Student: The target is a bacterial BrnT family toxin: MEFEYDSNKSVINKQKHGVDFEEAKTIWSNTHVKLPAITEGEQRYMIIGKIKTRLFSCIFTTRDKKIRIISCRRSRTKERNIYHEKIKE

The starting binder is a 119-residue nanobody: DVQLVESGGGLVQAGGSLRLSCAASGFTLSTGYIYWGRQAPGKGREWVSGIISYLDEIAYASSVKGRFTISRDNAKNTLYLQMNNLKPEDTALYYCAKYPGIFSLEPYWGQGTQVTVSS

Predicted structure:
Amino acid sequence: MEFEYDSNKSVINKQKHGVDFEEAKTIWSNTHVKLPAITEGEQRYMIIGKIKTRLFSCIFTTRDKKIRIISCRRSRTKERNIYHEKIKE
Amino acid sequence: DVQLVESGGGLVQAGGSLRLSCAASGFTLSTGYIYWGRQAPGKGREWVSGIISYLDEIAYASSVKGRFTISRDNAKNTLYLQMNNLKPEDTALYYCAKYPGIFSLEPYWGQGTQVTVSS
């Protein structure tokens, strides 16, 4: 599984949301859910899973079989509910 | 059977308005993710506007924001696109698409309705 991202955006994301995109990679290795999403008027995807002990929601796309991380933040209530409902199944 | 059927396209002068409809059968439009896309001649598909119920989001592509309004009538199981202040560059085949479940990564597509904006 290969990842890519804009390093400047990763730094800004750490500043704003407390997580950089290296840390965000762990979501793909842990129990997670994926769903379609829209960010900035583009079709993208959201992954919801844990970084350490807390749920994060990250926006990503796939380019040339690499996962491109766009943004990551603490999960909102609806996103946490989606995660917990799916994991129960 | 699952179907999405678009209607309301046509020929209109620049500055004009059209209202597109997308009637669904075989599933509901009240939940999940449904959207409008368009494809101009010789170009790839462009996402236009969508409703993501599970994220409480309605969004627009920057090229149509302020001119187009997406809406949904759950009783009629129909998606709408109100297009105002149309420009020649809005000329395209407009289609609706629906992801069948929250965790689906591939949508169903309609056949589309043609919109042509003359200058």
């Amino acid at each position: 599984m290969e990842f890519e991202y804009d390093s400047n955006k990763s730094v800004i994301n750490k500043q704003k949301h407390g997580v950089d995109f290296e840390e965000a990679k762990t979501i793909w290795s842990n129990t997670h859910v994926k769903l379609p999403a829209i960010t900035e008027g583009e079709q993208r995807y959201m992954i919801i899973g844990k970084i350490k002990t807390r749920l994060f929601s990250c926006i990503f796309t796939t380019r040339d079989k690499k996962i491109r991380i766009i943004s990551c933040r603490r999960s909102r209530t609806k996103e946490r509910n989606i995660y917990h409902e799916k994991i129960k199944e | 059977d699952v179907q999405l059927v678009e209607s309301g396209g046509g020929l209109v002068q620049a500055g004009g308005s059209l209202r597109l409809s997308c009637a669904a059968s075989g599933f509901t439009l009240s939940t999940g993710y449904i959207y409008w896309g368009r494809q101009a001649p010789g170009k790839g598909r462009e996402w236009v506007s969508g409703i993501i119920s599970y994220l409480d989001e309605i969004a627009y592509a920057s090229s149509v924001k302020g001119r187009f309004t997406i809406s949904r009538d759950n009783a009629k199981n129909t998606l709408y696109l109100q297009m105002n202040n149309l420009k020649p560059e809005d000329t395209a085949l407009y289609y609706c698409a629906k992801y069948p479940g929250i965790f689906s990564l591939e949508p169903y597509w309609g056949q589309g309705t043609q919109v042509t904006v003359s200058s």

Where do they meet?

Tutor: Mainly along the target's strand from Val33 to Ile38, with nearby Gln43, Tyr45 and Met46, and a helix bearing Lys78, Ile82 and Lys86. All three of the binder's CDR loops take part, as does its framework Trp47. Numbering is sequential along each chain, with no antibody scheme. The structures and every shift in binding are computed predictions, unconfirmed by measurement.

Student: The binder's Asp56, in CDR2, forms a salt bridge with target Lys78. What does D56E do?

Tutor: Predicted affinity is about the same, so the starting design remains the current lead. Glu56 keeps the bridge, probably because the flexible lysine accommodates either length of acid.

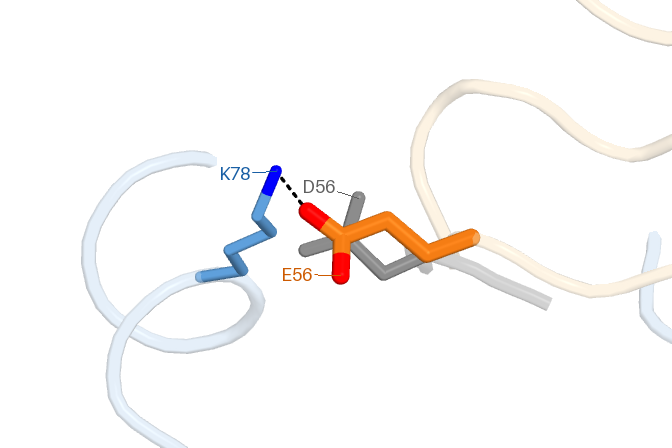
D56E beside target Lys78, with the old side chain gray, the new one orange and the target blue. The close-ups each come from a single predicted structure, whose polar contacts are dashed; a bond that most other predictions lack is treated as absent in the text.

Student: What about L55W, where the CDR2 leucine rests against target Ala37 and Met46?

Tutor: The modelled interaction gets weaker, and the change is dropped. Trp55 cannot be placed reliably, but its double ring may be too bulky for this spot.

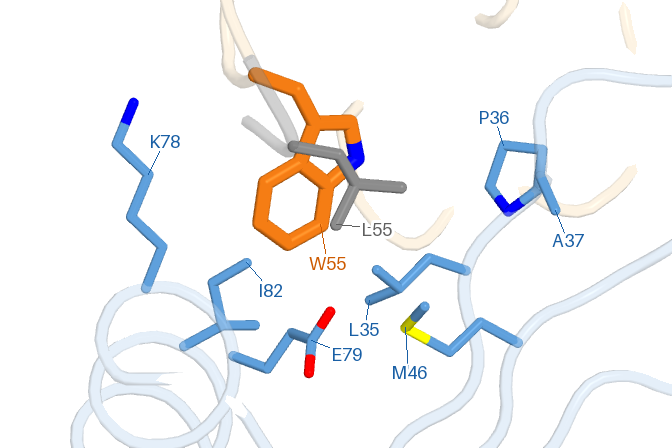
L55W among target Leu35, Ala37, Met46 and Ile82.

Student: Binder Tyr33, in CDR1, touches target Pro36, Ile38 and Gln43, hydrogen-bonding to the last. Binder Tyr54 touches target Leu35 and Ile82 and bonds to the Pro36 backbone. How do Y33L and Y54I fare together?

Tutor: Predicted affinity decreases sharply, so both tyrosines stay. No dependable binding geometry emerges. Losing two rings and their hydroxyls could cost packing and hydrogen bonds, though neither change can be singled out.

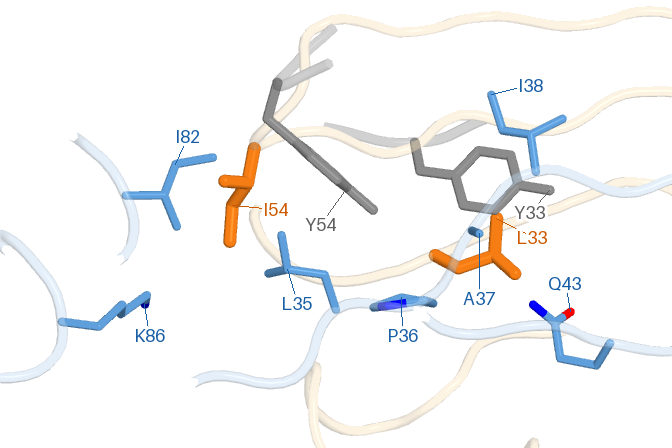
Y33L and Y54I with target Leu35, Pro36, Ile38, Gln43 and Ile82.

Student: And I52N with L105M? Binder Ile52, in CDR2, contacts target Ala37 and Ile38, while Leu105, in CDR3, contacts target Tyr45.

Tutor: The modelled interaction gets stronger, making this variant the current lead. Asn52 keeps only target Ile38, while Met105 reaches target Lys34 and Leu35 as well as Tyr45. Binder Tyr33 gains packing and a hydrogen bond to the backbone at target Ala37, and the binder's Ser62 backbone bonds to target Glu40, but binder Tyr54 loses its earlier contacts. Methionine's reach may help, although the credit belongs to the pair.

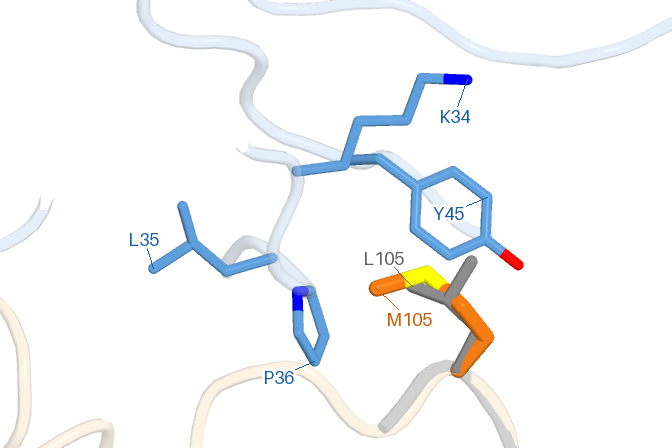
L105M with target Lys34, Leu35, Pro36 and Tyr45.

Student: That new Asn52 leans on target Ile38. What happens with N52E?

Tutor: There is a large decrease in predicted affinity, and Asn52 stays. The glutamate's position is uncertain, but a charge beside this nonpolar stretch would probably shed water without finding a partner.

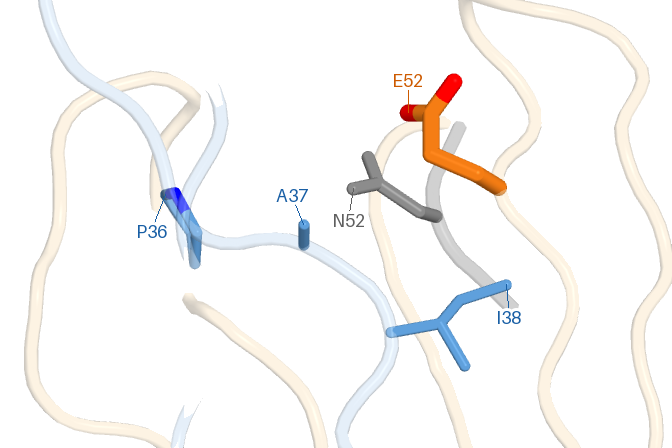
N52E near target Pro36, Ala37 and Ile38.

Student: Binder Tyr33 now lies against target Pro36, Ala37 and Ile38, bonding to the Ala37 backbone. What about Y33F?

Tutor: Predicted affinity increases, and Phe33 joins the current lead. It touches the same three residues without the hydrogen bond. Perhaps that bond does not repay the cost of taking a hydroxyl out of water.

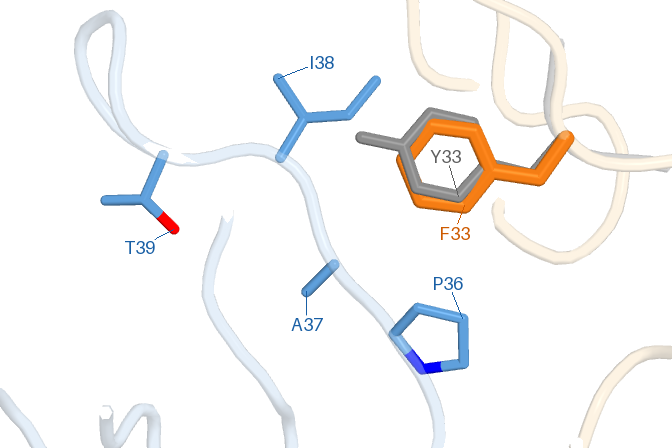
Y33F alongside target Pro36, Ala37, Ile38 and Thr39.

Student: Suppose F33M, I51K and M105F come together. Phe33 has those three contacts, binder Ile51 grazes target Ile38, and Met105 meets target Lys34, Leu35 and Tyr45.

Tutor: The modelled interaction gets much weaker, and none is kept. With no trustworthy structure, the lost ring, the added charge and the stiffer side chain at 105 all remain possible causes.

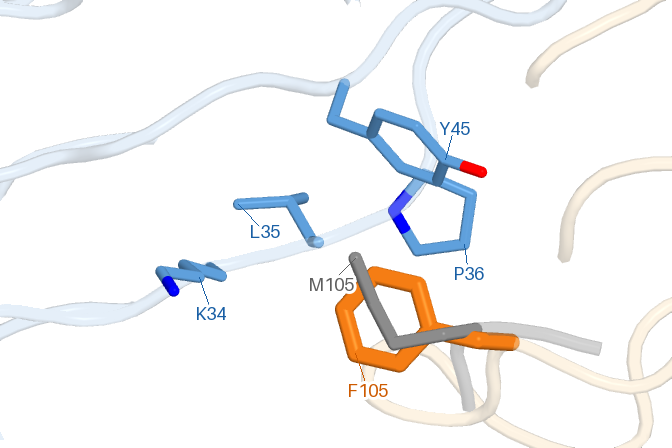
M105F with target Lys34, Leu35, Pro36 and Tyr45.

Student: What of N52W with M105I? Asn52 touches target Ile38, and Met105 still spans target Lys34, Leu35 and Tyr45.

Tutor: Predicted affinity decreases steeply, leaving the current lead unchanged. The new contacts are unclear. Tryptophan may crowd the strand, or isoleucine may lack methionine's reach.

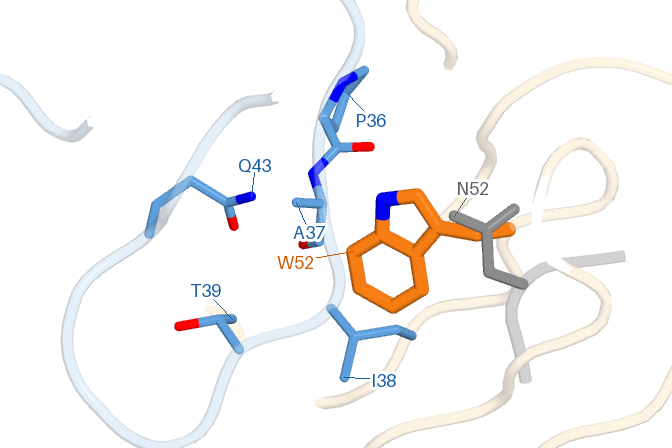
N52W near target Pro36, Ala37, Ile38 and Gln43.

Student: Binder Phe103, in CDR3, touches target Val33, Ile82 and Lys86, and binder Phe33 covers target Pro36 to Ile38. How does F33Y with F103Y do?

Tutor: The modelled interaction weakens, so both phenylalanines stay. Tyr33 regains its bond to the target's Ala37 backbone, while Tyr103 keeps target Val33 and Lys86 but loses Ile82. Undoing Y33F plausibly contributes, which leaves the share of F103Y uncertain.

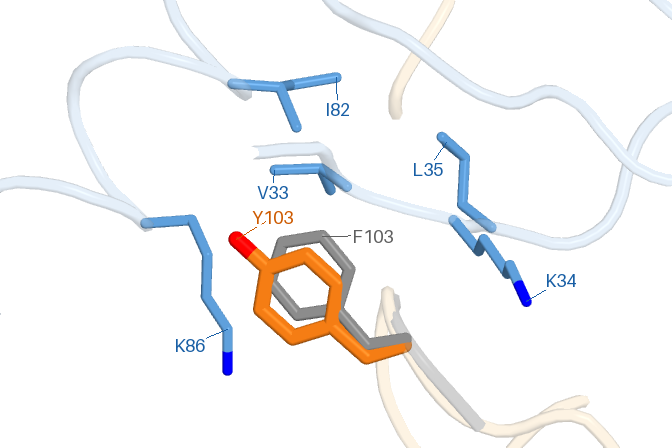
F103Y among target Val33, Ile82 and Lys86.

Student: Next door, binder Ile102 contacts target Ile82. What does I102L do?

Tutor: It decreases predicted affinity and is set aside. Leu102 touches both target Leu35 and Ile82, but binder Leu55 loses its contact with Leu35. The two binder leucines may be competing for one surface.

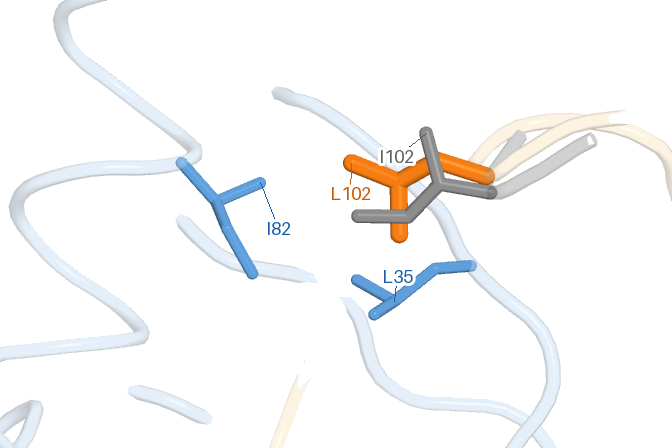
I102L beside target Leu35 and Ile82.

Student: And N52W alone, replacing the asparagine against target Ile38?

Tutor: The modelled interaction is far weaker, so Asn52 remains. No reliable arrangement is found, but this change is evidently harmful without M105I, probably through its bulk.

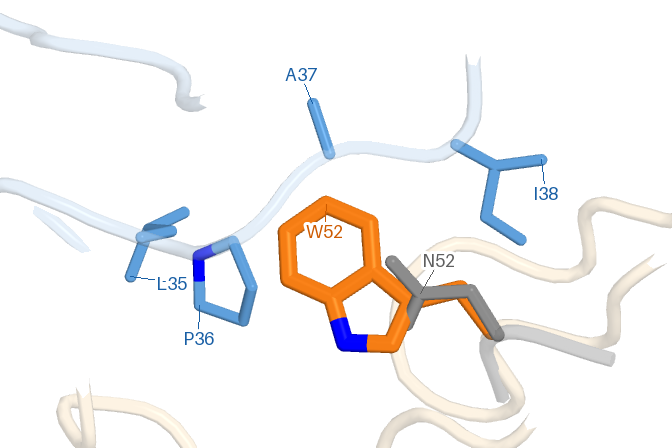
N52W with target Leu35, Pro36, Ala37 and Ile38.

Student: What about F33G, where the binder's ring covers target Pro36, Ala37 and Ile38?

Tutor: Predicted affinity decreases greatly, and the variant is discarded. Its placement is unresolved. Glycine has no side chain and loosens the backbone, so with everything else unchanged, the lost packing presumably goes uncompensated.

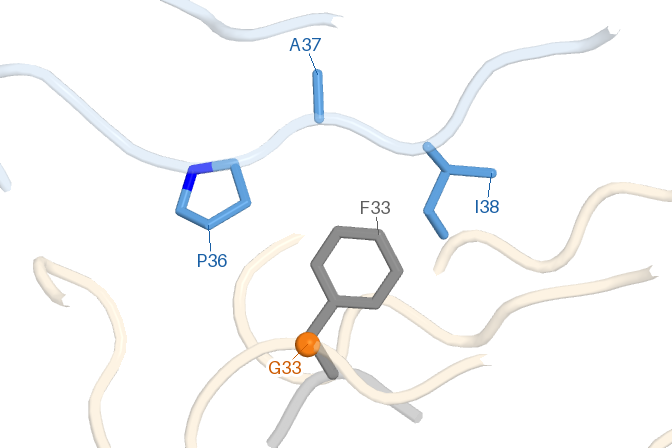
F33G beside target Pro36, Ala37 and Ile38.

Student: Back at binder Asn52, on target Ile38, how does N52Y fare?

Tutor: It makes the modelled interaction much weaker and is not kept. Tyr52 has no dependable position. Taken with tryptophan, it suggests that large rings do not fit here.

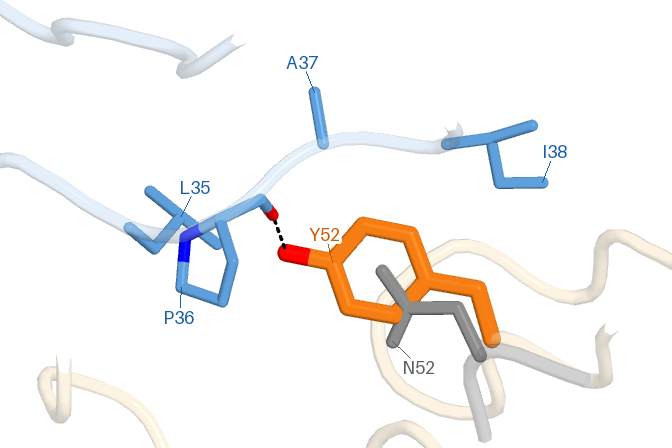
N52Y with target Leu35, Pro36, Ala37 and Ile38.

Student: Consider L55I, Y99I and F103W. Leu55 now touches target Leu35 and Met46. Tyr99, in CDR3, rests on target Pro36 and hydrogen-bonds to Gln43. Phe103 meets target Val33, Ile82 and Lys86.

Tutor: Predicted affinity falls a long way, and the current lead stands. The complex is too uncertain to read contacts from. All three changes are hydrophobic, so mismatched shapes or the lost hydrogen bond may be responsible.

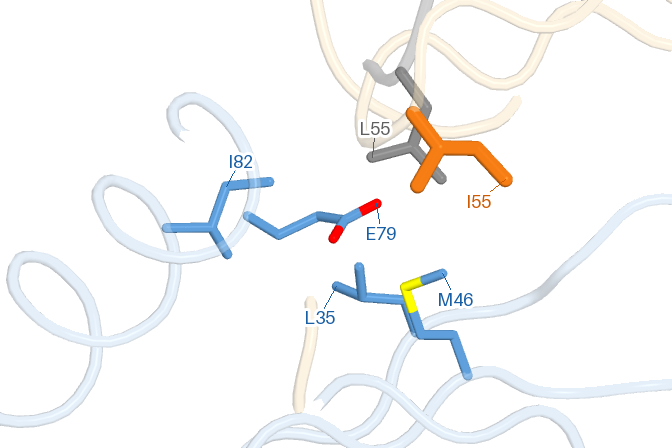
L55I among target Leu35, Met46, Glu79 and Ile82.

Student: What about I51R, Y54L and Y99T? Ile51 only brushes target Ile38, and Tyr54 target Lys78 and Ile82, while Tyr99 engages target Pro36 and Gln43.

Tutor: The modelled interaction weakens greatly, so none carries forward. No convincing fit emerges. Removing two aromatic rings could cost packing, and arginine might disturb the binder's own fold.

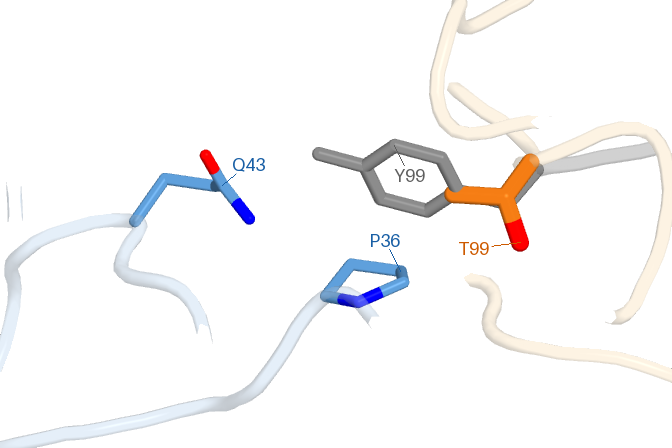
Y99T, with the variant laid onto the earlier design's pose, near target Pro36 and Gln43.

Student: And G50E with F103S? Binder Gly50 lightly touches target Ile38, and Phe103 sits against target Val33, Ile82 and Lys86.

Tutor: A large decrease in predicted affinity rules this variant out. Its contacts cannot be assigned. Glutamate may bring charge into a tight space, while serine would cover little of the ring's nonpolar patch.

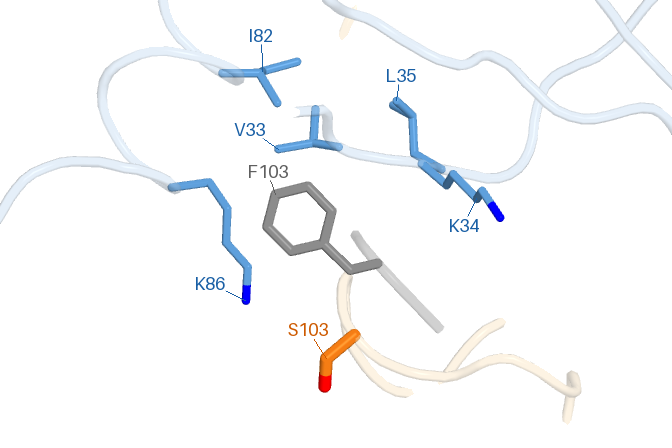
F103S, with the variant laid onto the earlier design's pose, near target Val33, Ile82 and Lys86.

Student: What does F103H alone do at that same patch of target Val33, Ile82 and Lys86?

Tutor: The modelled interaction gets weaker, and Phe103 stays. His103 keeps target Val33 and forms a backbone-to-backbone hydrogen bond with Lys34, but loses both helix contacts. Binder Ile102 also loses target Ile82. Binder Asn52 gains a bond to the target's Pro36 backbone, and Tyr54 gains packing against target Leu35 and Pro36. Those gains apparently cannot offset a smaller, more polar ring.

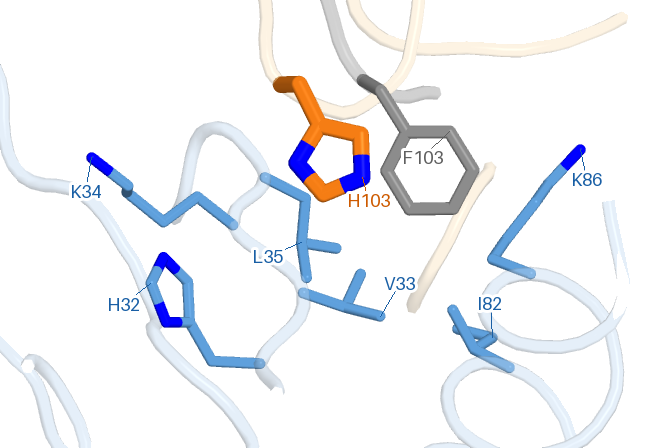
F103H with target Val33, Lys34, Ile82 and Lys86.

Student: How about F33G, I34A and E57Q? Phe33 covers target Pro36 to Ile38, binder Ile34 has no steady target contact, and Glu57, in CDR2, grazes target Ile38.

Tutor: Predicted affinity increases, and this variant becomes the current lead. Gly33 and Ala34 make no steady target contact, but Gln57 packs against target Ile38 and hydrogen-bonds to its backbone. Binder Tyr35 gains target Gln43, binder Tyr54 gains target Leu35, and the binder's Ser53 backbone bonds to target Lys78. Meanwhile, Ile102 loses target Ile82 and Phe103 loses target Val33.

Since F33G alone does so poorly, one or both companions must alter the balance. The loops may resettle around the vacated space, with Gln57 holding the strand.

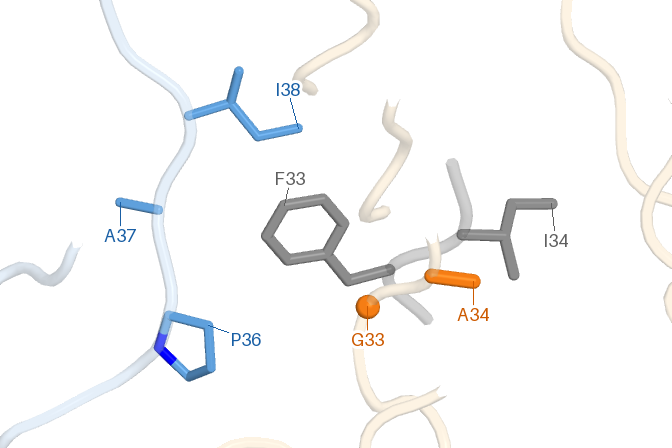
F33G and I34A near target Pro36, Ala37 and Ile38.

Student: What follows from G50S, F103T and S104T? Gly50 skims target Ile38, Phe103 now touches target Ile82 and Lys86, and binder Ser104 skims target Pro36.

Tutor: The modelled interaction gets far weaker, and the current lead holds. Ser50 packs against target Ile38, and Thr104 still only skims Pro36. Thr103 touches target Val33 and Lys86, hydrogen-bonding to the lysine, but loses Ile82. Binder Trp47 shifts from target Ile38 and Glu42 to Thr39 and Glu40, bonding to the Thr39 backbone, and binder Tyr35 loses target Gln43. The new bonds probably cannot replace the disrupted packing, though no single change can be blamed.

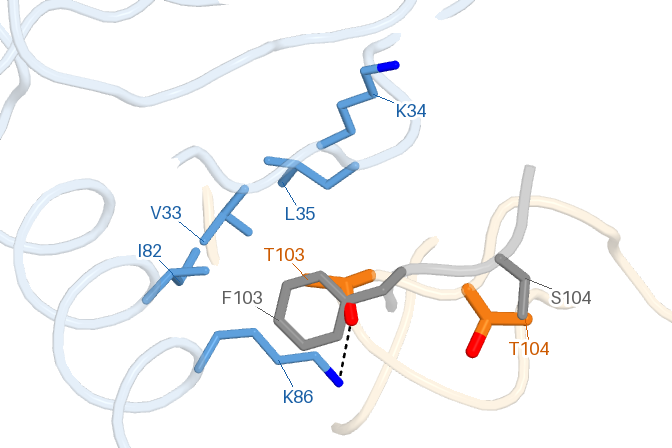
F103T and S104T with target Val33, Ile82 and Lys86.

Student: Which design is best overall?

Tutor: The one carrying Y33G, I34A, I52N, E57Q and L105M relative to the start: DVQLVESGGGLVQAGGSLRLSCAASGFTLSTGGAYWGRQAPGKGREWVSGINSYLDQIAYASSVKGRFTISRDNAKNTLYLQMNNLKPEDTALYYCAKYPGIFSMEPYWGQGTQVTVSS

Its predicted affinity is far higher than the starting design's, and its interface is modelled with moderate confidence.

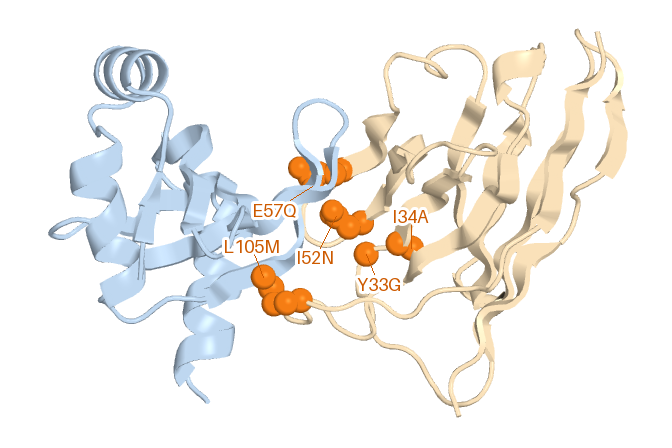
The whole final complex, with the target pale blue, the binder pale orange and side chains that differ from the start as orange spheres.

Student: So what does this target want from a binder?

Tutor: The predictions favor well-fitted nonpolar side chains over its strands and helix. In the binder, that means Leu55 against target Leu35, Ala37 and Met46, Ile102 against Leu35, Phe103 against Ile82 and Lys86, and Met105 against Lys34 and Tyr45. The binder's Tyr54 and Tyr99 rings cover target Pro36, while its Trp47 and Tyr35 meet target Gln43.

Polar contacts complete the fit: binder Gln57 and Tyr54 bond to the target's backbone, and an acid of either length at binder position 56 pairs with target Lys78.

The predictions disfavor large rings or glutamate at binder position 52, tryptophan at 55 and leucine at 102, and every variant replacing Phe103 does worse. At binder position 33, they favor phenylalanine over tyrosine, and glycine only alongside I34A and E57Q. Overall, they favor preserving close packing over trading it for extra hydrogen bonds.